Q: What surface does this minibinder cover on bacterial large ribosomal subunit protein bL21?

The target sequence: MYAIVETGGKQYRATQGTVLQVEKLDGAVGSTVTLDKVLLISGEWTTKVGTPVIPKAKVTGEIVAQGRTPKIIVFKKKRRKAYRRSRGHRQSFTSVKITGISEG

The starting binder, 83 residues long: SEMMQRGKIMRSAAQARRLIAKIRRLPLSEKHKRKLAKDARRLRRIMRAYYRGEKELEDIIMDLAFALAALGRLLYMVRKANQ

Structure prediction before any mutation:
């Protein structure tokens, strides 16, 4: 059984026991989070499809890390007459261990 | 088992085809017609990969799951636009 959840404008496959790296969520490491934008739940025999979400469905997890990605140097196109300096960009993320999937 | 996975693939593909047919019967803007065509092409590519054995069965199942989710969202958007 797995679910597709949406958080931070992105979609993720959630399976109990897996760790997802998602867009930043507020919370301390060790706290519980609930992802309530469940787009799909796939069981062995049936698949529930949200339009756009499955009512009352939720995915629960535990925050296991809060961090930032390494710097990413964004190259502008190369020009000998014009030099544009790109600073590194780091994105905040939250790692969530999936603890349960509720169909509602 | 591989037989169970193949059965799930065929059921998910049938579900996706039913969603496409349902959306196609509704009044559609040009924007929504293009999105439906894109989603229908995506389904055909997934099933082609399946029949050609180009991907693991679990990956086909996941591709179909995302395709189904996109169709569910499109159905919602079309219904909302027609109210």
């Amino acid at each position: 059984m797995y679910a597709i959840v949406e958080t931070g404008g992105k979609q993720y496959r959630a399976t109990q026991g897996t760790v997802l790296q998602v867009e930043k969520l507020d919370g301390a490491v060790g706290s519980t989070v609930t992802l309530d934008k469940v787009l799909l739940i796939s069981g062995e025999w049936t698949t529930k499809v949200g339009t756009p979400v499955i009512p009352k469905a939720k995915v629960t997890g535990e925050i296991v890390a809060q961090g930032r990605t390494p710097k990413i140097i964004v190259f502008k196109k190369k020009r000998r007459k014009a030099y544009r300096r790109s600073r590194g960009h780091r994105q905040s993320f939250t790692s969530v261990k999936i603890t349960g999937i509720s169909e509602g | 088992s591989e037989m169970m996975q193949r059965g799930k693939i065929m059921r998910s593909a049938a579900q996706a085809r039913r969603l496409i047919a349902k959306i196609r019967r509704l009044p559609l803007s040009e924007k929504h017609k293009r999105k439906l065509a894109k989603d229908a092409r995506r389904l055909r590519r997934i099933m082609r990969a399946y029949y050609r054995g180009e991907k693991e069965l679990e990956d086909i199942i996941m591709d179909l799951a995302f395709a189904l989710a996109a169709l569910g969202r499109l159905l919602y958007m079309v219904r909302k636009a027609n109210q």

A: Binder helices 1 and 3 lie across a patch of strands and loops. The target offers Tyr2, Ile4, Leu40 and Val49 for packing, along with charged Glu6 and Arg13 and hydrogen-bonding groups from Ser42 to Thr47. All structures and effects on binding described here are computed, not measured.

Q: With the starting binder as the reference, what does Gly72Ala do?

A: Gly72, in helix 3, grazes target Val49, Gly50 and Thr51. Predicted affinity is far lower with alanine. The binder cannot be placed reliably, perhaps because even a methyl group crowds that loop.

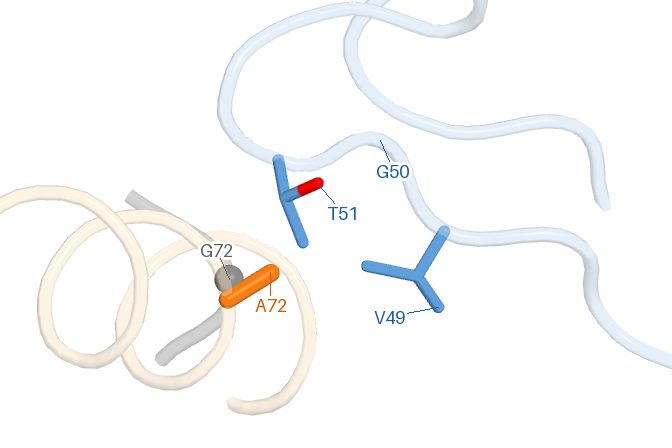
Gly72Ala, with the old residue in gray, the new in orange, and target Val49, Gly50 and Thr51 in blue. Throughout, dashed lines are the polar contacts of just the one model drawn; the discussion ignores those that don't recur across predictions.

Q: What about Lys8Leu + Gly72Ser?

A: Lys8, in helix 1, hydrogen-bonds to target Ser42, Thr47 and the Gly43 backbone, while Gly72 borders the Gly50 loop. The pair is predicted to weaken binding greatly. No dependable complex emerges; lost hydrogen bonds, crowding or both could be responsible.

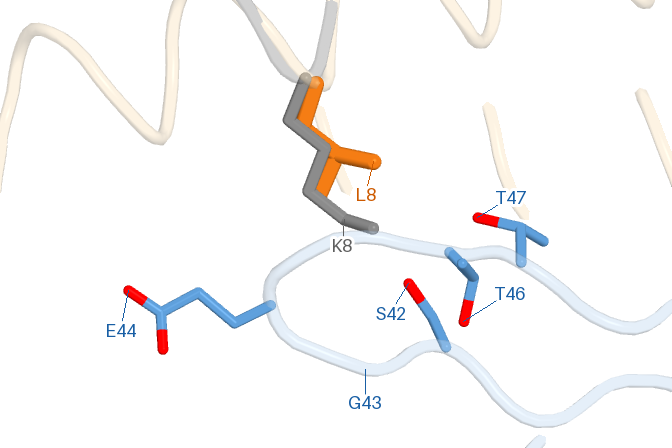
Lys8Leu beside target Ser42, Gly43, Glu44 and Thr47.

Q: And Leu75His?

A: Leu75, in helix 3, lightly contacts target Thr51. Histidine is predicted to be deleterious. The binder's placement is uncertain, so contacts cannot explain the loss.

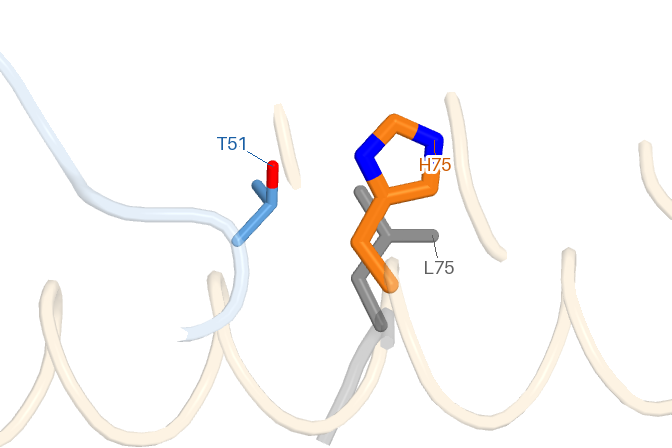
Leu75His beside target Thr51.

Q: How does Ala65Ser fare?

A: Ala65, in helix 3, rests against target Tyr2 and Leu40. Predicted affinity is much higher, and this design becomes the reference. Serine keeps both contacts and adds a hydrogen bond to Tyr2, probably helping by giving the tyrosine a polar partner with little extra bulk.

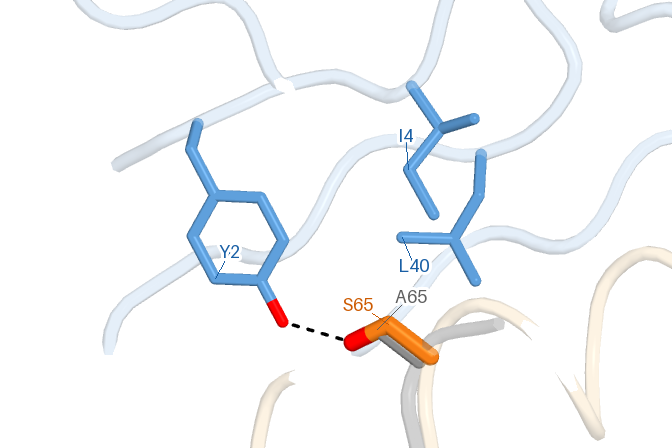
Ala65Ser among target Tyr2, Ile4 and Leu40.

Q: What happens with Lys8Met + Gly72His?

A: Lys8 now hydrogen-bonds to target Ser42 and the Gly43 backbone, and Gly72 still skims Val49 through Thr51. The combination is predicted to be strongly deleterious. There is no trustworthy bound arrangement. Methionine lacks lysine's amino group and histidine adds bulk, so either might contribute.

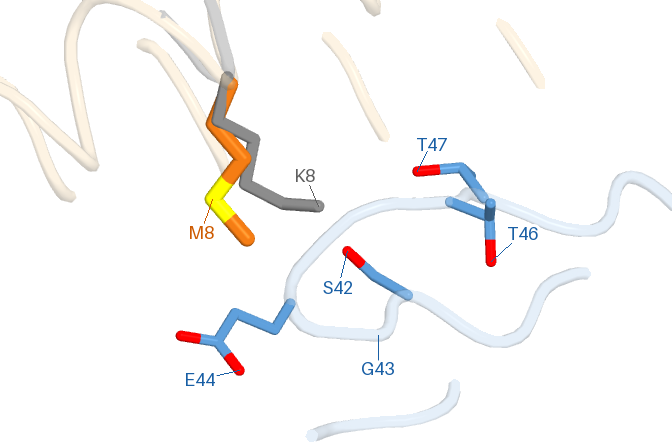
Lys8Met overlaid on the earlier design's pose, near target Ser42, Gly43 and Thr47.

Q: And Leu19Phe + Asp39Tyr?

A: Leu19, in helix 1, just reaches target Val49; Asp39, in helix 2, has no lasting target contact. Together the mutations are predicted to strengthen binding, and both enter the reference. Phe19 settles against Val49, while Tyr39 stays off the interface. Fuller hydrophobic packing is a plausible cause, though neither mutation is assessed alone.

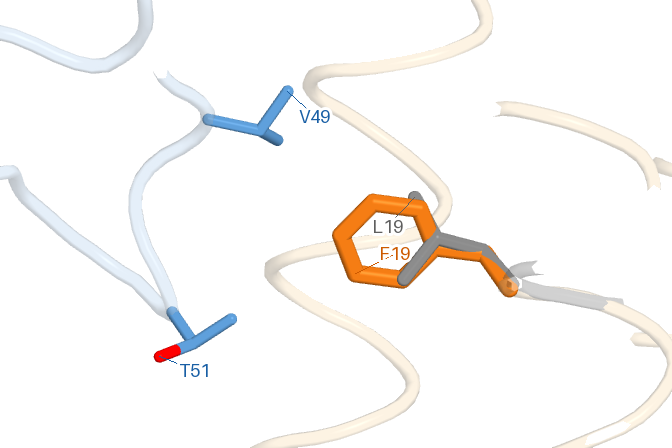
Leu19Phe beside target Val49 and Thr51.

Q: What does Ala69Val do?

A: Ala69, in helix 3, contacts target Leu39. Valine is predicted to be beneficial and is carried forward. It reaches target Ile4 and Leu40 as well as Leu39, suggesting that its branches fill spare hydrophobic space.

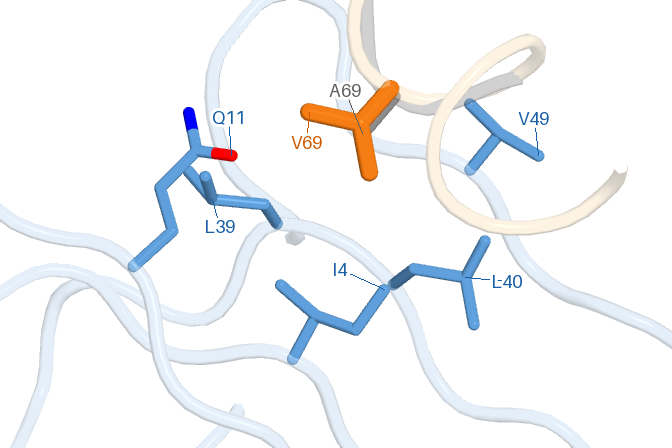
Ala69Val among target Ile4, Leu39 and Leu40.

Q: How about Ser65Phe + Val69Ala?

A: Ser65 hydrogen-bonds to target Tyr2 and meets Leu40; Val69 sits against Ile4, Leu39 and Leu40. This design has far lower predicted affinity. Phe65 contacts target Tyr2, Leu40 and Ser42 without the hydrogen bond, and Ala69 only brushes Leu39, Leu40 and Val49. Both the missing bond and the thinner packing may matter.

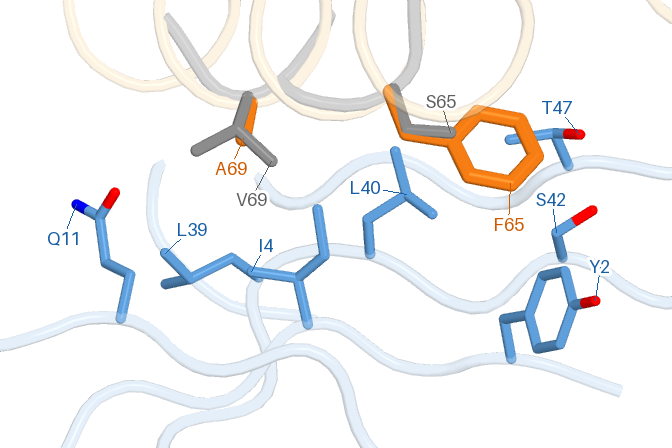
Ser65Phe + Val69Ala with target Tyr2, Ile4, Leu39, Leu40 and Ser42.

Q: And Gln15Thr + Phe66Leu?

A: Gln15, in helix 1, hydrogen-bonds to the target's Thr47 backbone, and Phe66, in helix 3, leans on Ile4. The pair is predicted to weaken binding. Thr15 loses that bond and scarcely reaches target Val49, while Leu66 only grazes Ile4. Both replacements may be too short, but their effects cannot be separated.

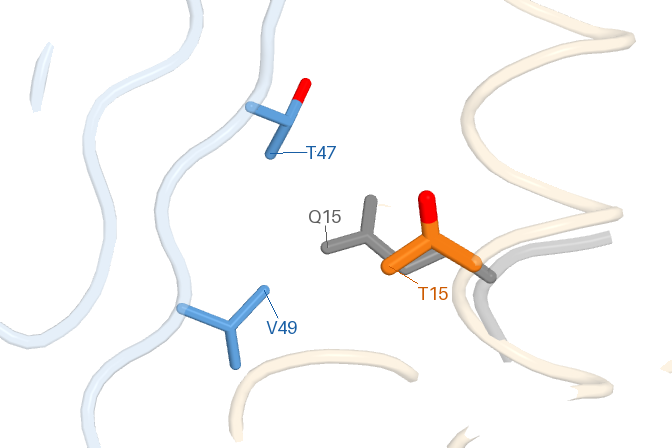
Gln15Thr near target Thr47 and Val49.

Q: What comes of Glu58Trp?

A: Glu58, in helix 3, forms a salt bridge with target Arg13 in the starting design but has no persistent contact in the reference. The mutation is predicted to be neutral and is not kept. Tryptophan lies against target Tyr2 and Arg13, so added contact need not bring a gain.

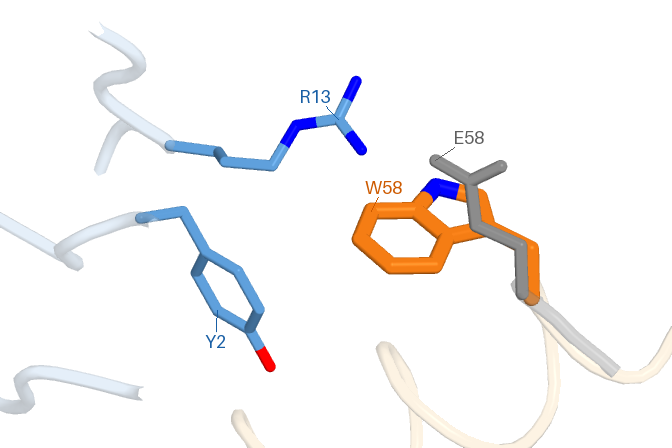
Glu58Trp beside target Tyr2 and Arg13.

Q: What about Gly72His alone?

A: Gly72 remains in light contact with target Val49, Gly50 and Thr51. Histidine is predicted to weaken binding sharply. It presses against Val49 and Thr51, while binder Phe19 loses those same partners and Gln15 loses its bond to target Thr47. Bulk here seems to push helix 1 off the target, consistent with crowding in the alanine and serine designs.

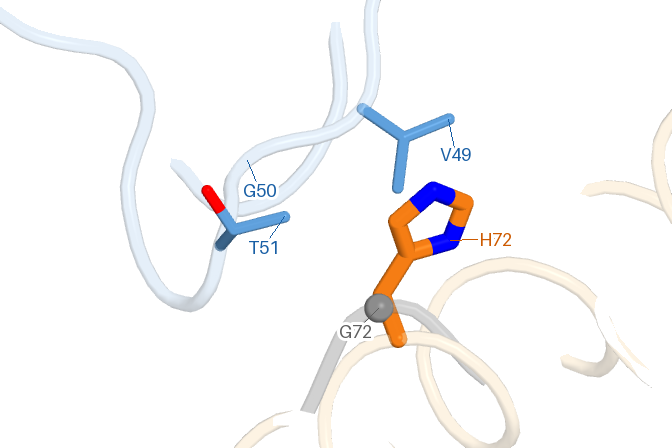
Gly72His beside target Val49, Gly50 and Thr51.

Q: And Arg44Lys?

A: Arg44, in helix 2, has no regular partner on the target. Predicted affinity is essentially unchanged, and the reference stands. Lysine keeps the charge and also stays clear of the interface, which probably explains the result.

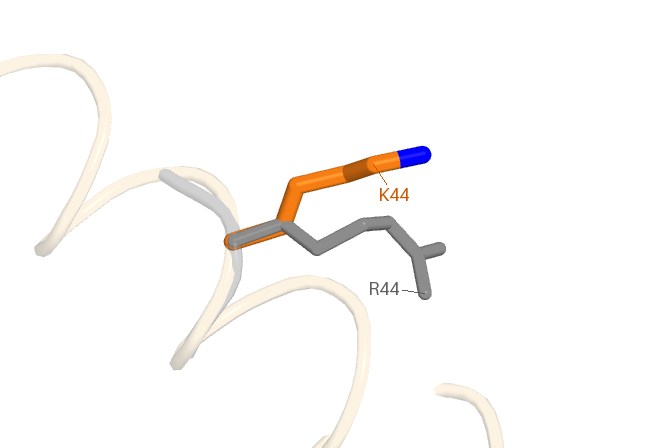
Arg44Lys, with no target residue close enough to show.

Q: How does Leu68Val fare?

A: Leu68, in helix 3, spans target Leu40 and Val49. Valine is predicted to be highly deleterious. It retains only Val49; binder Gln15 also loses its bond to target Thr47, and binder Val69 its contact with Ile4. Leucine's longer reach may seat the surrounding interface.

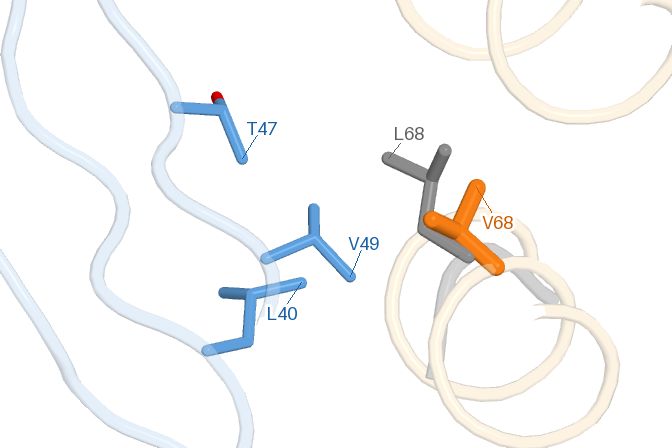
Leu68Val near target Leu40, Thr47 and Val49.

Q: What happens with Phe66Tyr + Tyr76Ile?

A: Phe66 contacts target Ile4, and Tyr76, further along helix 3, covers Thr51 and Pro52. Predicted affinity is much lower. Both new side chains keep the same partners, so the contacts offer no clear explanation.

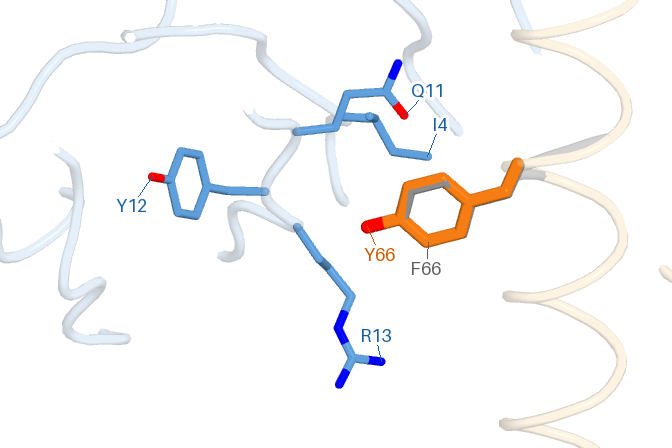
Phe66Tyr near target Ile4, Gln11, Tyr12 and Arg13.

Q: And Ser65Met + Ala67Leu?

A: Ser65 meets target Tyr2 and Leu40, hydrogen-bonding to the tyrosine; Ala67, also in helix 3, has no stable target contact. The pair is predicted to be neutral, leaving the reference unchanged. Met65 nestles against target Tyr2, Leu40 and Thr47, binder Lys8 regains its bond to Thr47, and Leu67 remains off the interface. These gains may offset losing serine's hydrogen bond.

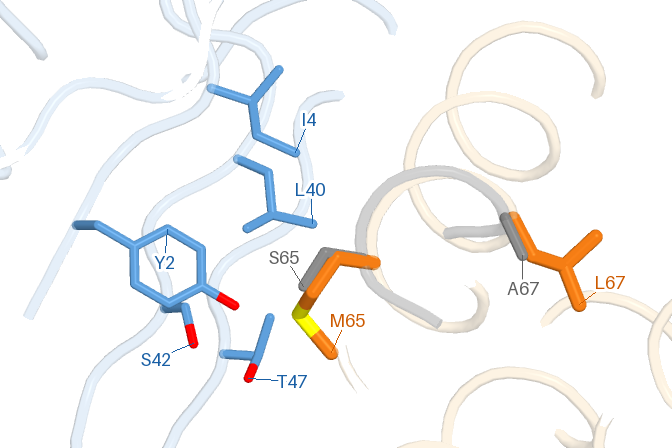
Ser65Met + Ala67Leu with target Tyr2, Leu40 and Thr47.

Q: What does Phe66Tyr do by itself?

A: Phe66 rests on target Ile4. Predicted affinity is about the same, so phenylalanine stays. Tyrosine preserves the contact, apparently accommodating its hydroxyl. This points to Tyr76Ile as the likely liability in the earlier pair, although a combined effect remains possible.

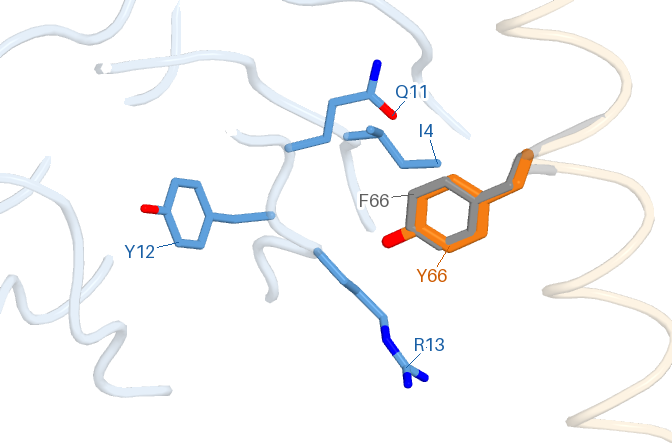
Phe66Tyr beside target Ile4, Gln11, Tyr12 and Arg13.

Q: And Phe19Trp?

A: Phe19 lies against target Val49 and Thr51 in the reference. Tryptophan is predicted to be neutral and is not adopted. It keeps both partners, while binder Phe66 gains contact with target Gln11. Either aromatic side chain seems sufficient here.

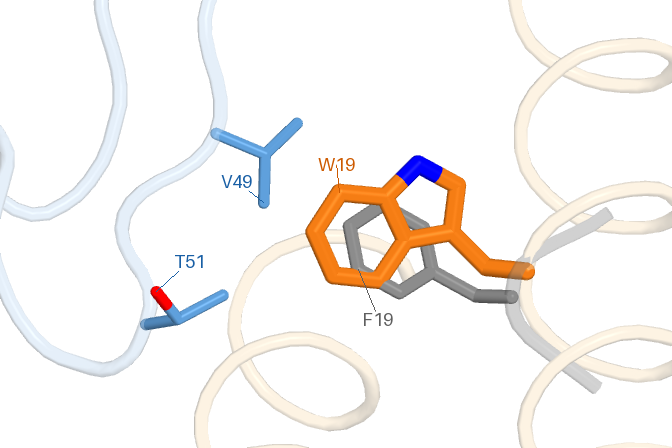
Phe19Trp beside target Val49 and Thr51.

Q: Which design is best overall?

A: The one carrying Leu19Phe + Asp39Tyr + Ala65Ser + Ala69Val. Its predicted affinity is far higher than the starting binder's, and its interface is modelled with confidence.

Its sequence: SEMMQRGKIMRSAAQARRFIAKIRRLPLSEKHKRKLAKYARRLRRIMRAYYRGEKELEDIIMDLSFALVALGRLLYMVRKANQ

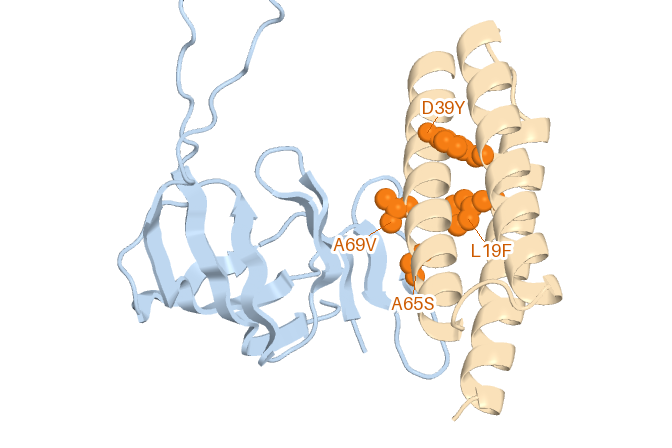
The final complex, with the target pale blue, the binder pale orange and side chains that differ from the start as orange spheres.

Q: So what does this target want from a binder?

A: The predictions favor close hydrophobic packing over target Ile4, Leu39, Leu40 and Val49. On the binder, that means leucine at 68, valine at 69 and probably aromatic rings at 19 and 66. At 65 they favor serine bonded to target Tyr2, though methionine does about as well alongside Ala67Leu.

Around that core, the best model keeps long polar side chains: Lys8 bonds to target Ser42 and Gly43, Gln15 to the Thr47 backbone, and Arg73 forms a salt bridge with Glu6. Binder Met4 covers target Trp45, Met62 covers Tyr2 and Arg13, and Tyr76 appears worth keeping over Thr51 and Pro52.

The predictions also favor leaving glycine at binder position 72, since every design with a side chain there fares far worse. They argue against shortening Leu68 or placing histidine at 75, and show no benefit from tryptophan at 58 or from enlarging Phe19.